How does a small binder grip a surface where greasy side chains, exposed backbone and charged groups lie side by side? The site on this four-helix bundle protein from an unclassified Luteitalea poses that problem. Its helices offer leucines and tyrosines, while its loops offer hydrogen-bonding partners and several arginines. The binder is a nanobody (VHH) of 114 residues. No binding measurements enter this account: every structure and every outcome is a prediction.

Target sequence: MLRTLGMGIVRTYQDLEVWQTSIELAVDITRLANQLPQSELYALGLQLRRAAISVPSNIAEGYGRSTRPEYVRFLRIARGSNAEVSSLLIIATRLGYLSEARAARTRETNDRIAAMLTRLLQTLEGR

Starting binder sequence: DVQLQESGGGLVQAGGSLRLSCAASGSVDSLFMMGWWRQAPGKEREFVARIIGKIYAELADSVKGRFTISIDSAENTLALQMNRLKPEDTAVYYCFASDDDRYWGQGTQVTVSS

Predicted starting complex, target first:
Amino acid sequence: MLRTLGMGIVRTYQDLEVWQTSIELAVDITRLANQLPQSELYALGLQLRRAAISVPSNIAEGYGRSTRPEYVRFLRIARGSNAEVSSLLIIATRLGYLSEARAARTRETNDRIAAMLTRLLQTLEGR
Amino acid sequence: DVQLQESGGGLVQAGGSLRLSCAASGSVDSLFMMGWWRQAPGKEREFVARIIGKIYAELADSVKGRFTISIDSAENTLALQMNRLKPEDTAVYYCFASDDDRYWGQGTQVTVSS
Repeated sequence: MLRTLGMGIVRTYQDLEVWQTSIELAVDITRLANQLPQSELYALGLQLRRAAISVPSNIAEGYGRSTRPEYVRFLRIARGSNAEVSSLLIIATRLGYLSEARAARTRETNDRIAAMLTRLLQTLEGR
Repeated sequence: DVQLQESGGGLVQAGGSLRLSCAASGSVDSLFMMGWWRQAPGKEREFVARIIGKIYAELADSVKGRFTISIDSAENTLALQMNRLKPEDTAVYYCFASDDDRYWGQGTQVTVSS
């Protein structure tokens, strides 16, 4: 009996929900970083932008790989950068740069990305 | 080590259909990826379609809506159903599979005449 895949057809990494959501995060983080004090533009703000951009970049890189270890490696890097965003948002909030309400919207998106990356990695590593 | 054997290639008129099959020596369920690449004369090998585990399938833009990729676990084969074939689909079609390593078949010729 022929096994039919129950998943959607993708044409490129841009069709992946995890990538699309990580782009939303990178845009939101850029706007958030612009709200930080000017003294942080090249400190906390730069770290936030770099971590947020790294997430979709590594998802795209892994998508282009053709073996399991290669794909998993890039997804793990993306997950690490995703966790870094969470840590940096906590710092910004505790320093008083961001209200809890403003940070919570970004954190919600970041948590969705974390859940998607974890699920994808579990599937790939479950063999 | 996984060995791959393609079949189903041949000559067909434009607008016609062909079904390619790829038999694998190991279990297809243990593989990370299976797919099809093709190479036309004088061109580099190009992606056609792939299935990644239990997660998703991807088709190249040039074949979307015309080609369908599937795995038959009972027959331990990968298939490519090619409909509405065009002369530009003429190429040698290679089965690809991977886990920690990459494996290629020998290729099967598909020729689409106008």

Residues are numbered sequentially along each chain, not by an antibody scheme. In the starting model, the binder's CDR1 lies against the target's S66 to R68, and its CDR3 meets the stretch from S66 to E70. CDR2 reaches the target's N-terminal loop, Y63 and the helix bearing L120, T123 and L124. Each trial mutates the best design so far, called the incumbent, and is compared with it.

Trial 1. How should the L59→I variant rank against the incumbent in binding the target?

Result: About level, by prediction. The binder's L59, in CDR2, rests against the target's I9 and forms a backbone hydrogen bond with the target's V10. Isoleucine keeps that bond, which does not involve the side chain, but loses the contact with I9. Elsewhere, the binder's I51 picks up a contact with the target's M7, so one hydrophobic contact may make up for another. The incumbent keeps L59.

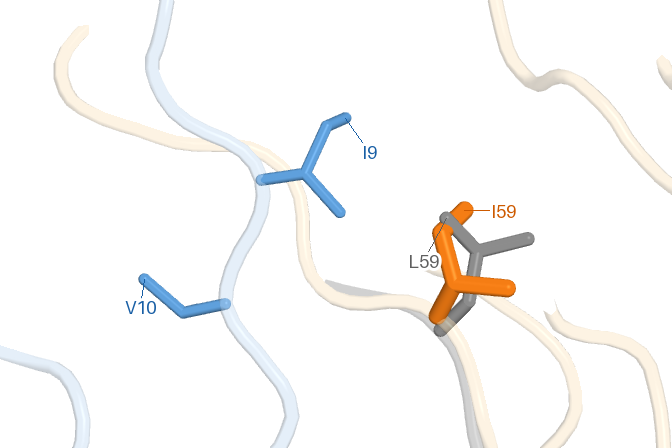
The binder's L59→I beside the target's I9 and V10, with the old side chain in gray, the new one in orange and target residues in blue. Only one of the repeated predictions is pictured each time, with dashes for its possible hydrogen bonds; some don't hold up in repeat predictions, and the text doesn't count them.

Trial 2. Does G53→L favour or disfavour binding to the target?

Result: It is predicted to favour binding. The binder's G53, in CDR2, has no lasting contact with the target, and leucine only grazes the target's T123. So small a contact hardly explains the gain. One possibility is that replacing a flexible glycine steadies the loop in a shape that suits the site. The variant with L53 becomes the incumbent.

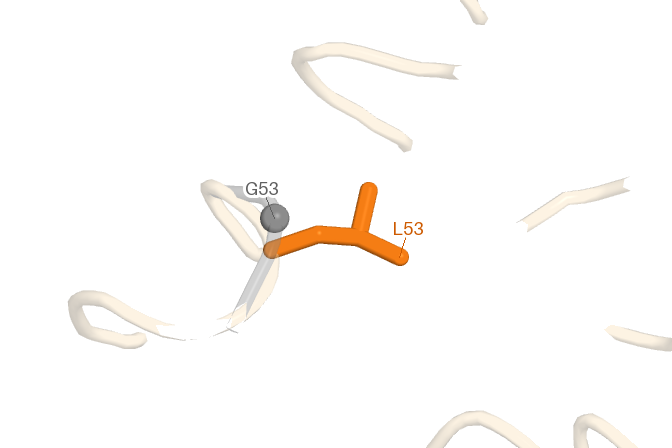
The binder's G53→L, with no target residue near enough to be drawn.

Trial 3. How would binding shift if the binder took on E58→K/L59→I?

Result: It is predicted to weaken greatly. In the incumbent's CDR2, E58 lies against the target's V10, R11 and Y63 and hydrogen bonds to Y63, while L59 touches the target's I9. The variant cannot be placed reliably on the target, so its contacts are unknown. Lysine would put a positive charge beside the target's R11, and L59→I alone made little difference on the starting design. Suspicion therefore falls on the charge reversal, although E58→K is not tested separately. Neither mutation is kept.

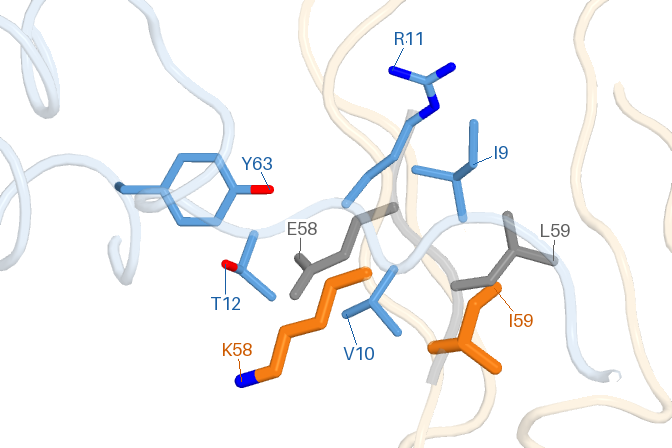
The binder's E58→K/L59→I with the target's I9, V10, R11, T12 and Y63.

Trial 4. What is the expected affinity change for the F32→L/I52→V variant?

Result: A large predicted decrease. The binder's F32, in CDR1, nestles among the target's S66, T67, R68, Y71 and L124, whereas I52, in CDR2, only brushes the target's Y71 and L124. The variant has no dependable bound structure. Both mutations shrink a hydrophobic side chain near the same target residues, and one removes a flat aromatic ring. They may leave this region poorly filled, but their effects cannot be separated. The incumbent stands.

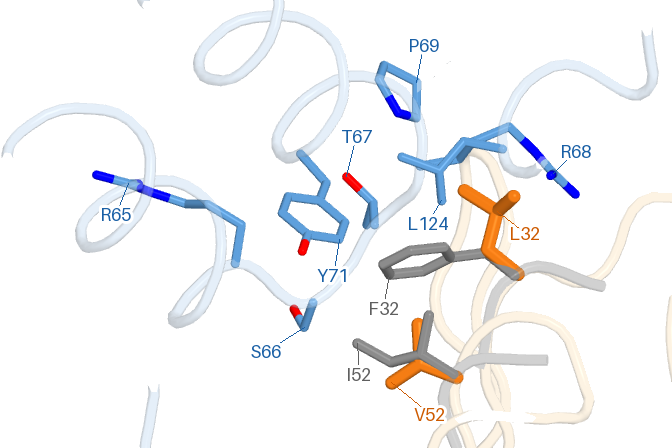
The binder's F32→L/I52→V, overlaid on the incumbent's pose, with target residues including S66, T67, R68, Y71 and L124.

Trial 5. If the binder carried F96→K, would its binding get stronger?

Result: No, it is expected to become much weaker. The binder's F96, in CDR3, sits against the target's S66, and with lysine there the model finds no convincing way to bind. That one contact seems too modest to account for the loss. The ring may also support the surrounding binder structure, a job for which a flexible, charged chain is poorly suited. F96 stays.

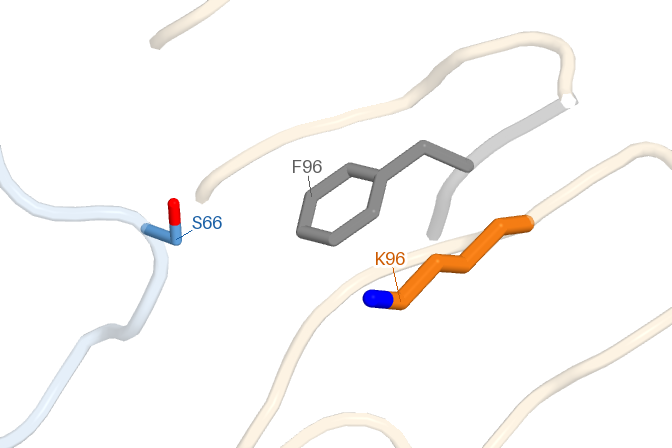
The binder's F96→K next to the target's S66.

Trial 6. Where should the F32→R/I55→M variant rank relative to the incumbent?

Result: Far below it in predicted binding. The binder's F32 occupies the niche between the target's S66 to R68, Y71 and L124, and I55, in CDR2, leans on the target's L120, T123 and L124. No reliable complex emerges for the variant. Arginine would bring a positive charge close to the target's R68, while methionine remains hydrophobic but is longer and more flexible than isoleucine. Either or both could disturb the fit, and neither is carried forward.

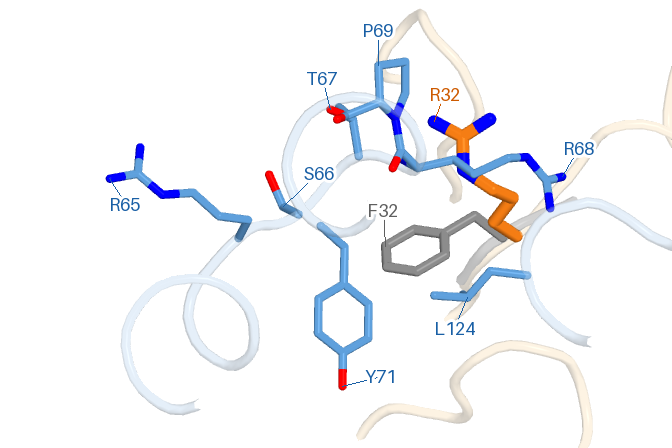
The binder's F32→R, overlaid on the incumbent's pose, with target residues including S66, T67, R68, Y71 and L124.

Trial 7. Is R102→K favourable or unfavourable for binding?

Result: Neither, according to the prediction. The binder's R102, in CDR3, hydrogen bonds to the target's S66, lies along T67 and forms a salt bridge with E70. Lysine retains only the T67 contact. That two polar interactions can go at so little cost suggests they add little overall, perhaps because water competes for the same groups. Both side chains are positive, so the trial does not show whether the charge is dispensable. The incumbent keeps R102.

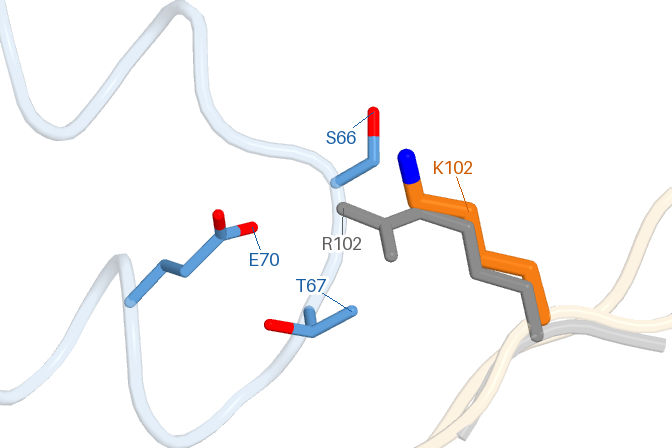
The binder's R102→K with the target's S66, T67 and E70.

Trial 8. What would happen to binding if the binder took on L31→P/I52→L?

Result: It would be expected to weaken sharply. The binder's L31, in CDR1, just reaches the target's R68, and I52, in CDR2, has only glancing contact with the target's Y71 and L124. The variant's position on the target is uncertain, and these light contacts do not explain so large a loss. Proline could distort the backbone next to the binder's F32, or leucine's different branching could upset packing in CDR2. The pair is discarded without either being singled out.

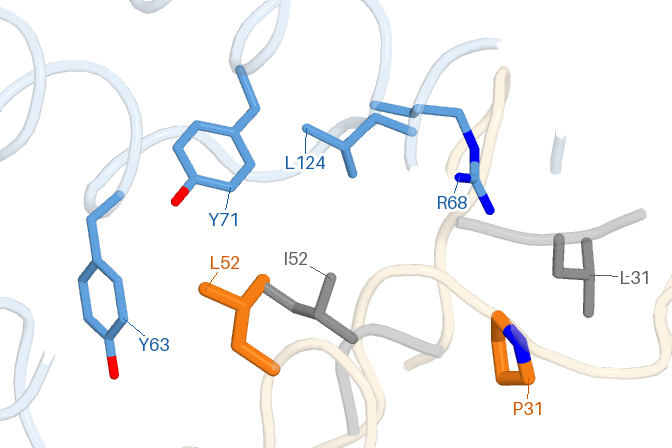
The binder's L31→P/I52→L with the target's Y63, R68, Y71 and L124.

Trial 9. What change in affinity is expected for the F32→H variant?

Result: A large computed decrease. Histidine replaces the CDR1 ring that contacts the target's S66, T67, R68, Y71 and L124, and no trustworthy bound arrangement is found. This time position 32 changes alone, so the loss can be assigned to it. Histidine is aromatic but smaller and more polar than phenylalanine, which suggests that the niche needs a large, flat, nonpolar side chain. The paired variants carrying leucine or arginine here fit that reading. F32 is retained.

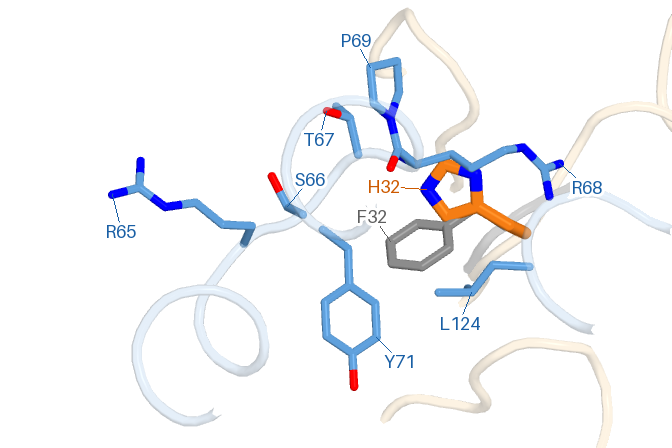
The binder's F32→H, overlaid on the incumbent's pose, with target residues including S66, T67, R68, Y71 and L124.

Trial 10. Would the binder hold the target more tightly if it carried S30→V?

Result: No, its predicted binding is far weaker. The binder's S30, in CDR1, hydrogen bonds through its backbone to the target's R68. Valine could in principle make the same bond, yet the variant has no well-defined docking position, so the contact alone does not explain the result. A bulkier, nonpolar side chain may alter the loop shape that presents this backbone to the target. S30 stays.

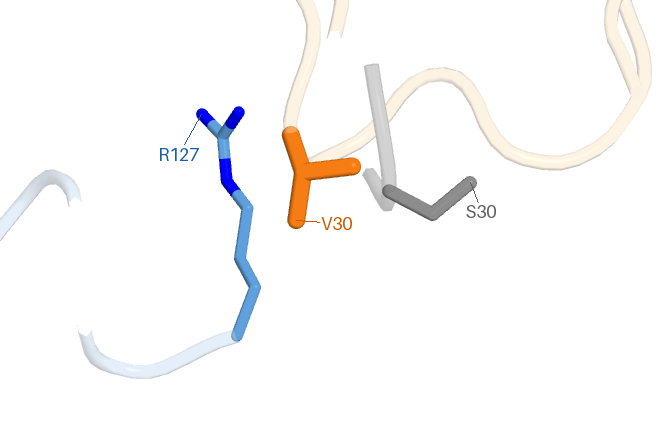
The binder's S30→V near the target's R127.

Trial 11. How should the S30→F/R50→E variant rank against the incumbent?

Result: Far lower, by prediction. In the incumbent, the backbone of S30 bonds to the target's R68, and R50, in CDR2, donates a hydrogen bond to the backbone of the target's Y63. The model cannot settle on a complex for the variant. Phenylalanine, like valine, adds nonpolar bulk at position 30, while glutamate reverses the charge at position 50 and cannot ordinarily donate that bond. Each is a plausible cause, and both are dropped.

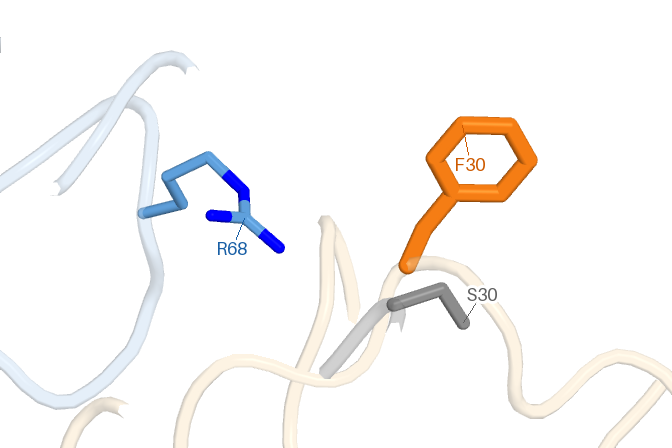
The binder's S30→F, overlaid on the incumbent's pose, beside the target's R68.

Trial 12. Does L53→H help or hinder binding?

Result: It is predicted to do neither. At this CDR2 position, histidine skims the target's T123 just as leucine does. Since two quite different side chains perform alike, the earlier gain over glycine is unlikely to come from a specific hydrophobic fit. An effect on loop shape remains a reasonable inference. The incumbent keeps L53.

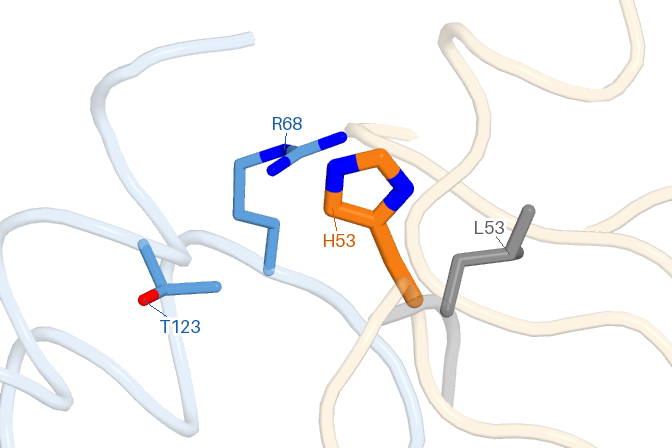
The binder's L53→H with the target's R68 and T123.

Trial 13. How would binding shift with I55→L?

Result: It would probably strengthen, according to the model. Before and after the mutation, this CDR2 residue of the binder rests on the target's L120, T123 and L124, so the gain does not come from new partners. Leucine has the same atoms as isoleucine but branches farther from the backbone, and may settle better against this largely hydrophobic helix face. The variant, carrying L53 and L55, becomes the incumbent.

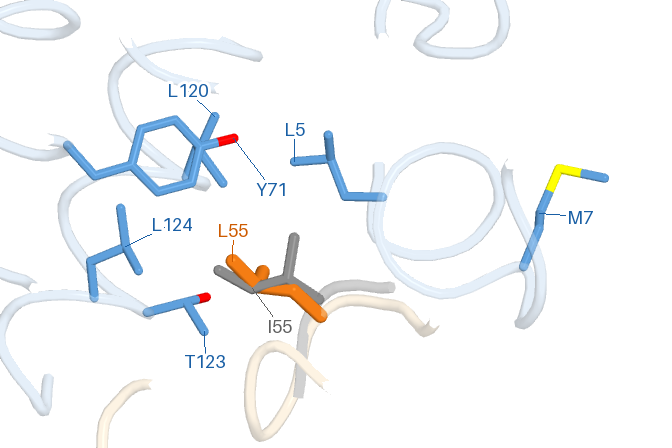
The binder's I55→L with target residues including M7, L120, T123 and L124.

Trial 14. What is the expected affinity change for the R50→K/D100→E variant?

Result: A predicted increase. In the binder's CDR2, R50 hydrogen bonds to the backbone of the target's Y63, whereas K50 makes only faint contact with that residue. In CDR3, E100 lies against the target's P69 as D100 does. The new interaction appears next door, where the binder's D99 forms a salt bridge with the target's R68. Both mutations preserve charge, and a small adjustment of the loops may allow this pairing, but neither can be credited alone. Both enter the incumbent.

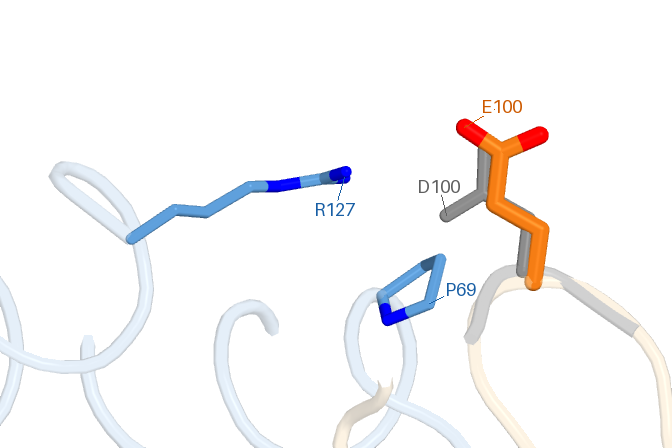
The binder's D100→E with the target's P69 and R127.

Trial 15. If the binder carried E58→W, would its binding get stronger?

Result: No, it is predicted to weaken greatly. Tryptophan at this CDR2 position still touches the target's R11 and Y63, but loses glutamate's contact with V10 and its hydrogen bond to Y63. Other binder residues suffer too: Y56 parts from the target's Y63, A57 loses its backbone bond with the target's G8, and D61 loses its salt bridge with the target's R11. The bulky ring may push the neighbouring residues out of place. Together with the lysine-containing variant, this suggests that an acidic hydrogen-bond acceptor suits the position. E58 stays.

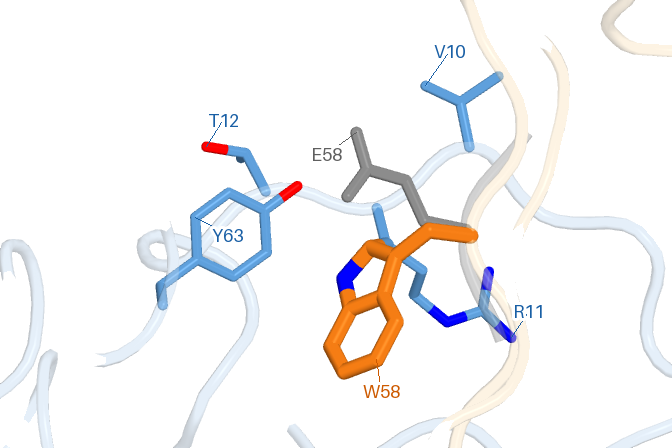
The binder's E58→W with the target's V10, R11, T12 and Y63.

The best design overall comes from trial 14 and carries R50→K/G53→L/I55→L/D100→E. It is predicted to bind far better than the starting design, and its interface is modelled with confidence.

Final binder sequence: DVQLQESGGGLVQAGGSLRLSCAASGSVDSLFMMGWWRQAPGKEREFVAKIILKLYAELADSVKGRFTISIDSAENTLALQMNRLKPEDTAVYYCFASDEDRYWGQGTQVTVSS

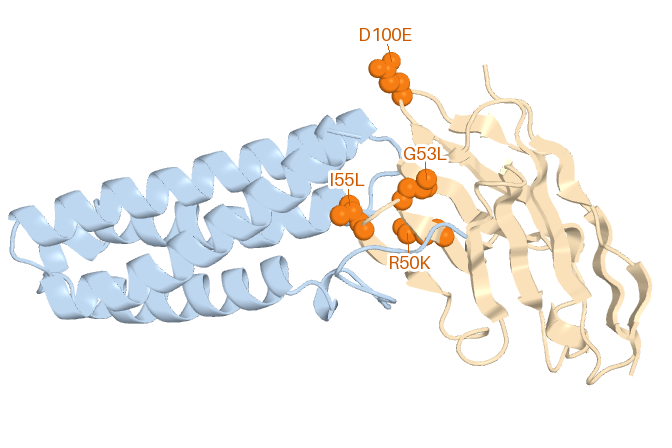
The whole final complex, with the target in pale blue, the binder in pale orange and the side chains that differ from the start as orange spheres.

What, then, does this target want from a binder? The predictions favour phenylalanine at binder position 32, filling the niche beside the target's R68, Y71 and L124, and leucine at 55, against the target's L120, T123 and L124. They favour glutamate at 58, next to the target's R11 and Y63, along with a small serine at 30 and phenylalanine at 96. The final model also has the binder's Y56 hydrogen bonded to the target's Y71 and A57 paired with the backbone of the target's G8 and V10. The binder's D61 forms a salt bridge with the target's R11, and D99 with its R68 and R127. None of these four binder positions is tested by mutation.

Leucine is preferred to glycine at binder position 53, with histidine doing about as well, and K50 and E100 are favoured as a pair. Isoleucine at 59 and lysine at 102 are tolerated without benefit. The predictions argue against histidine at 32, valine at 30, tryptophan at 58 and lysine at 96. With less certainty, because they were tried only in pairs, they also discourage proline at 31, changes at 52, an acid at 50 and positive charges at 32 or 58, beside the target's arginines.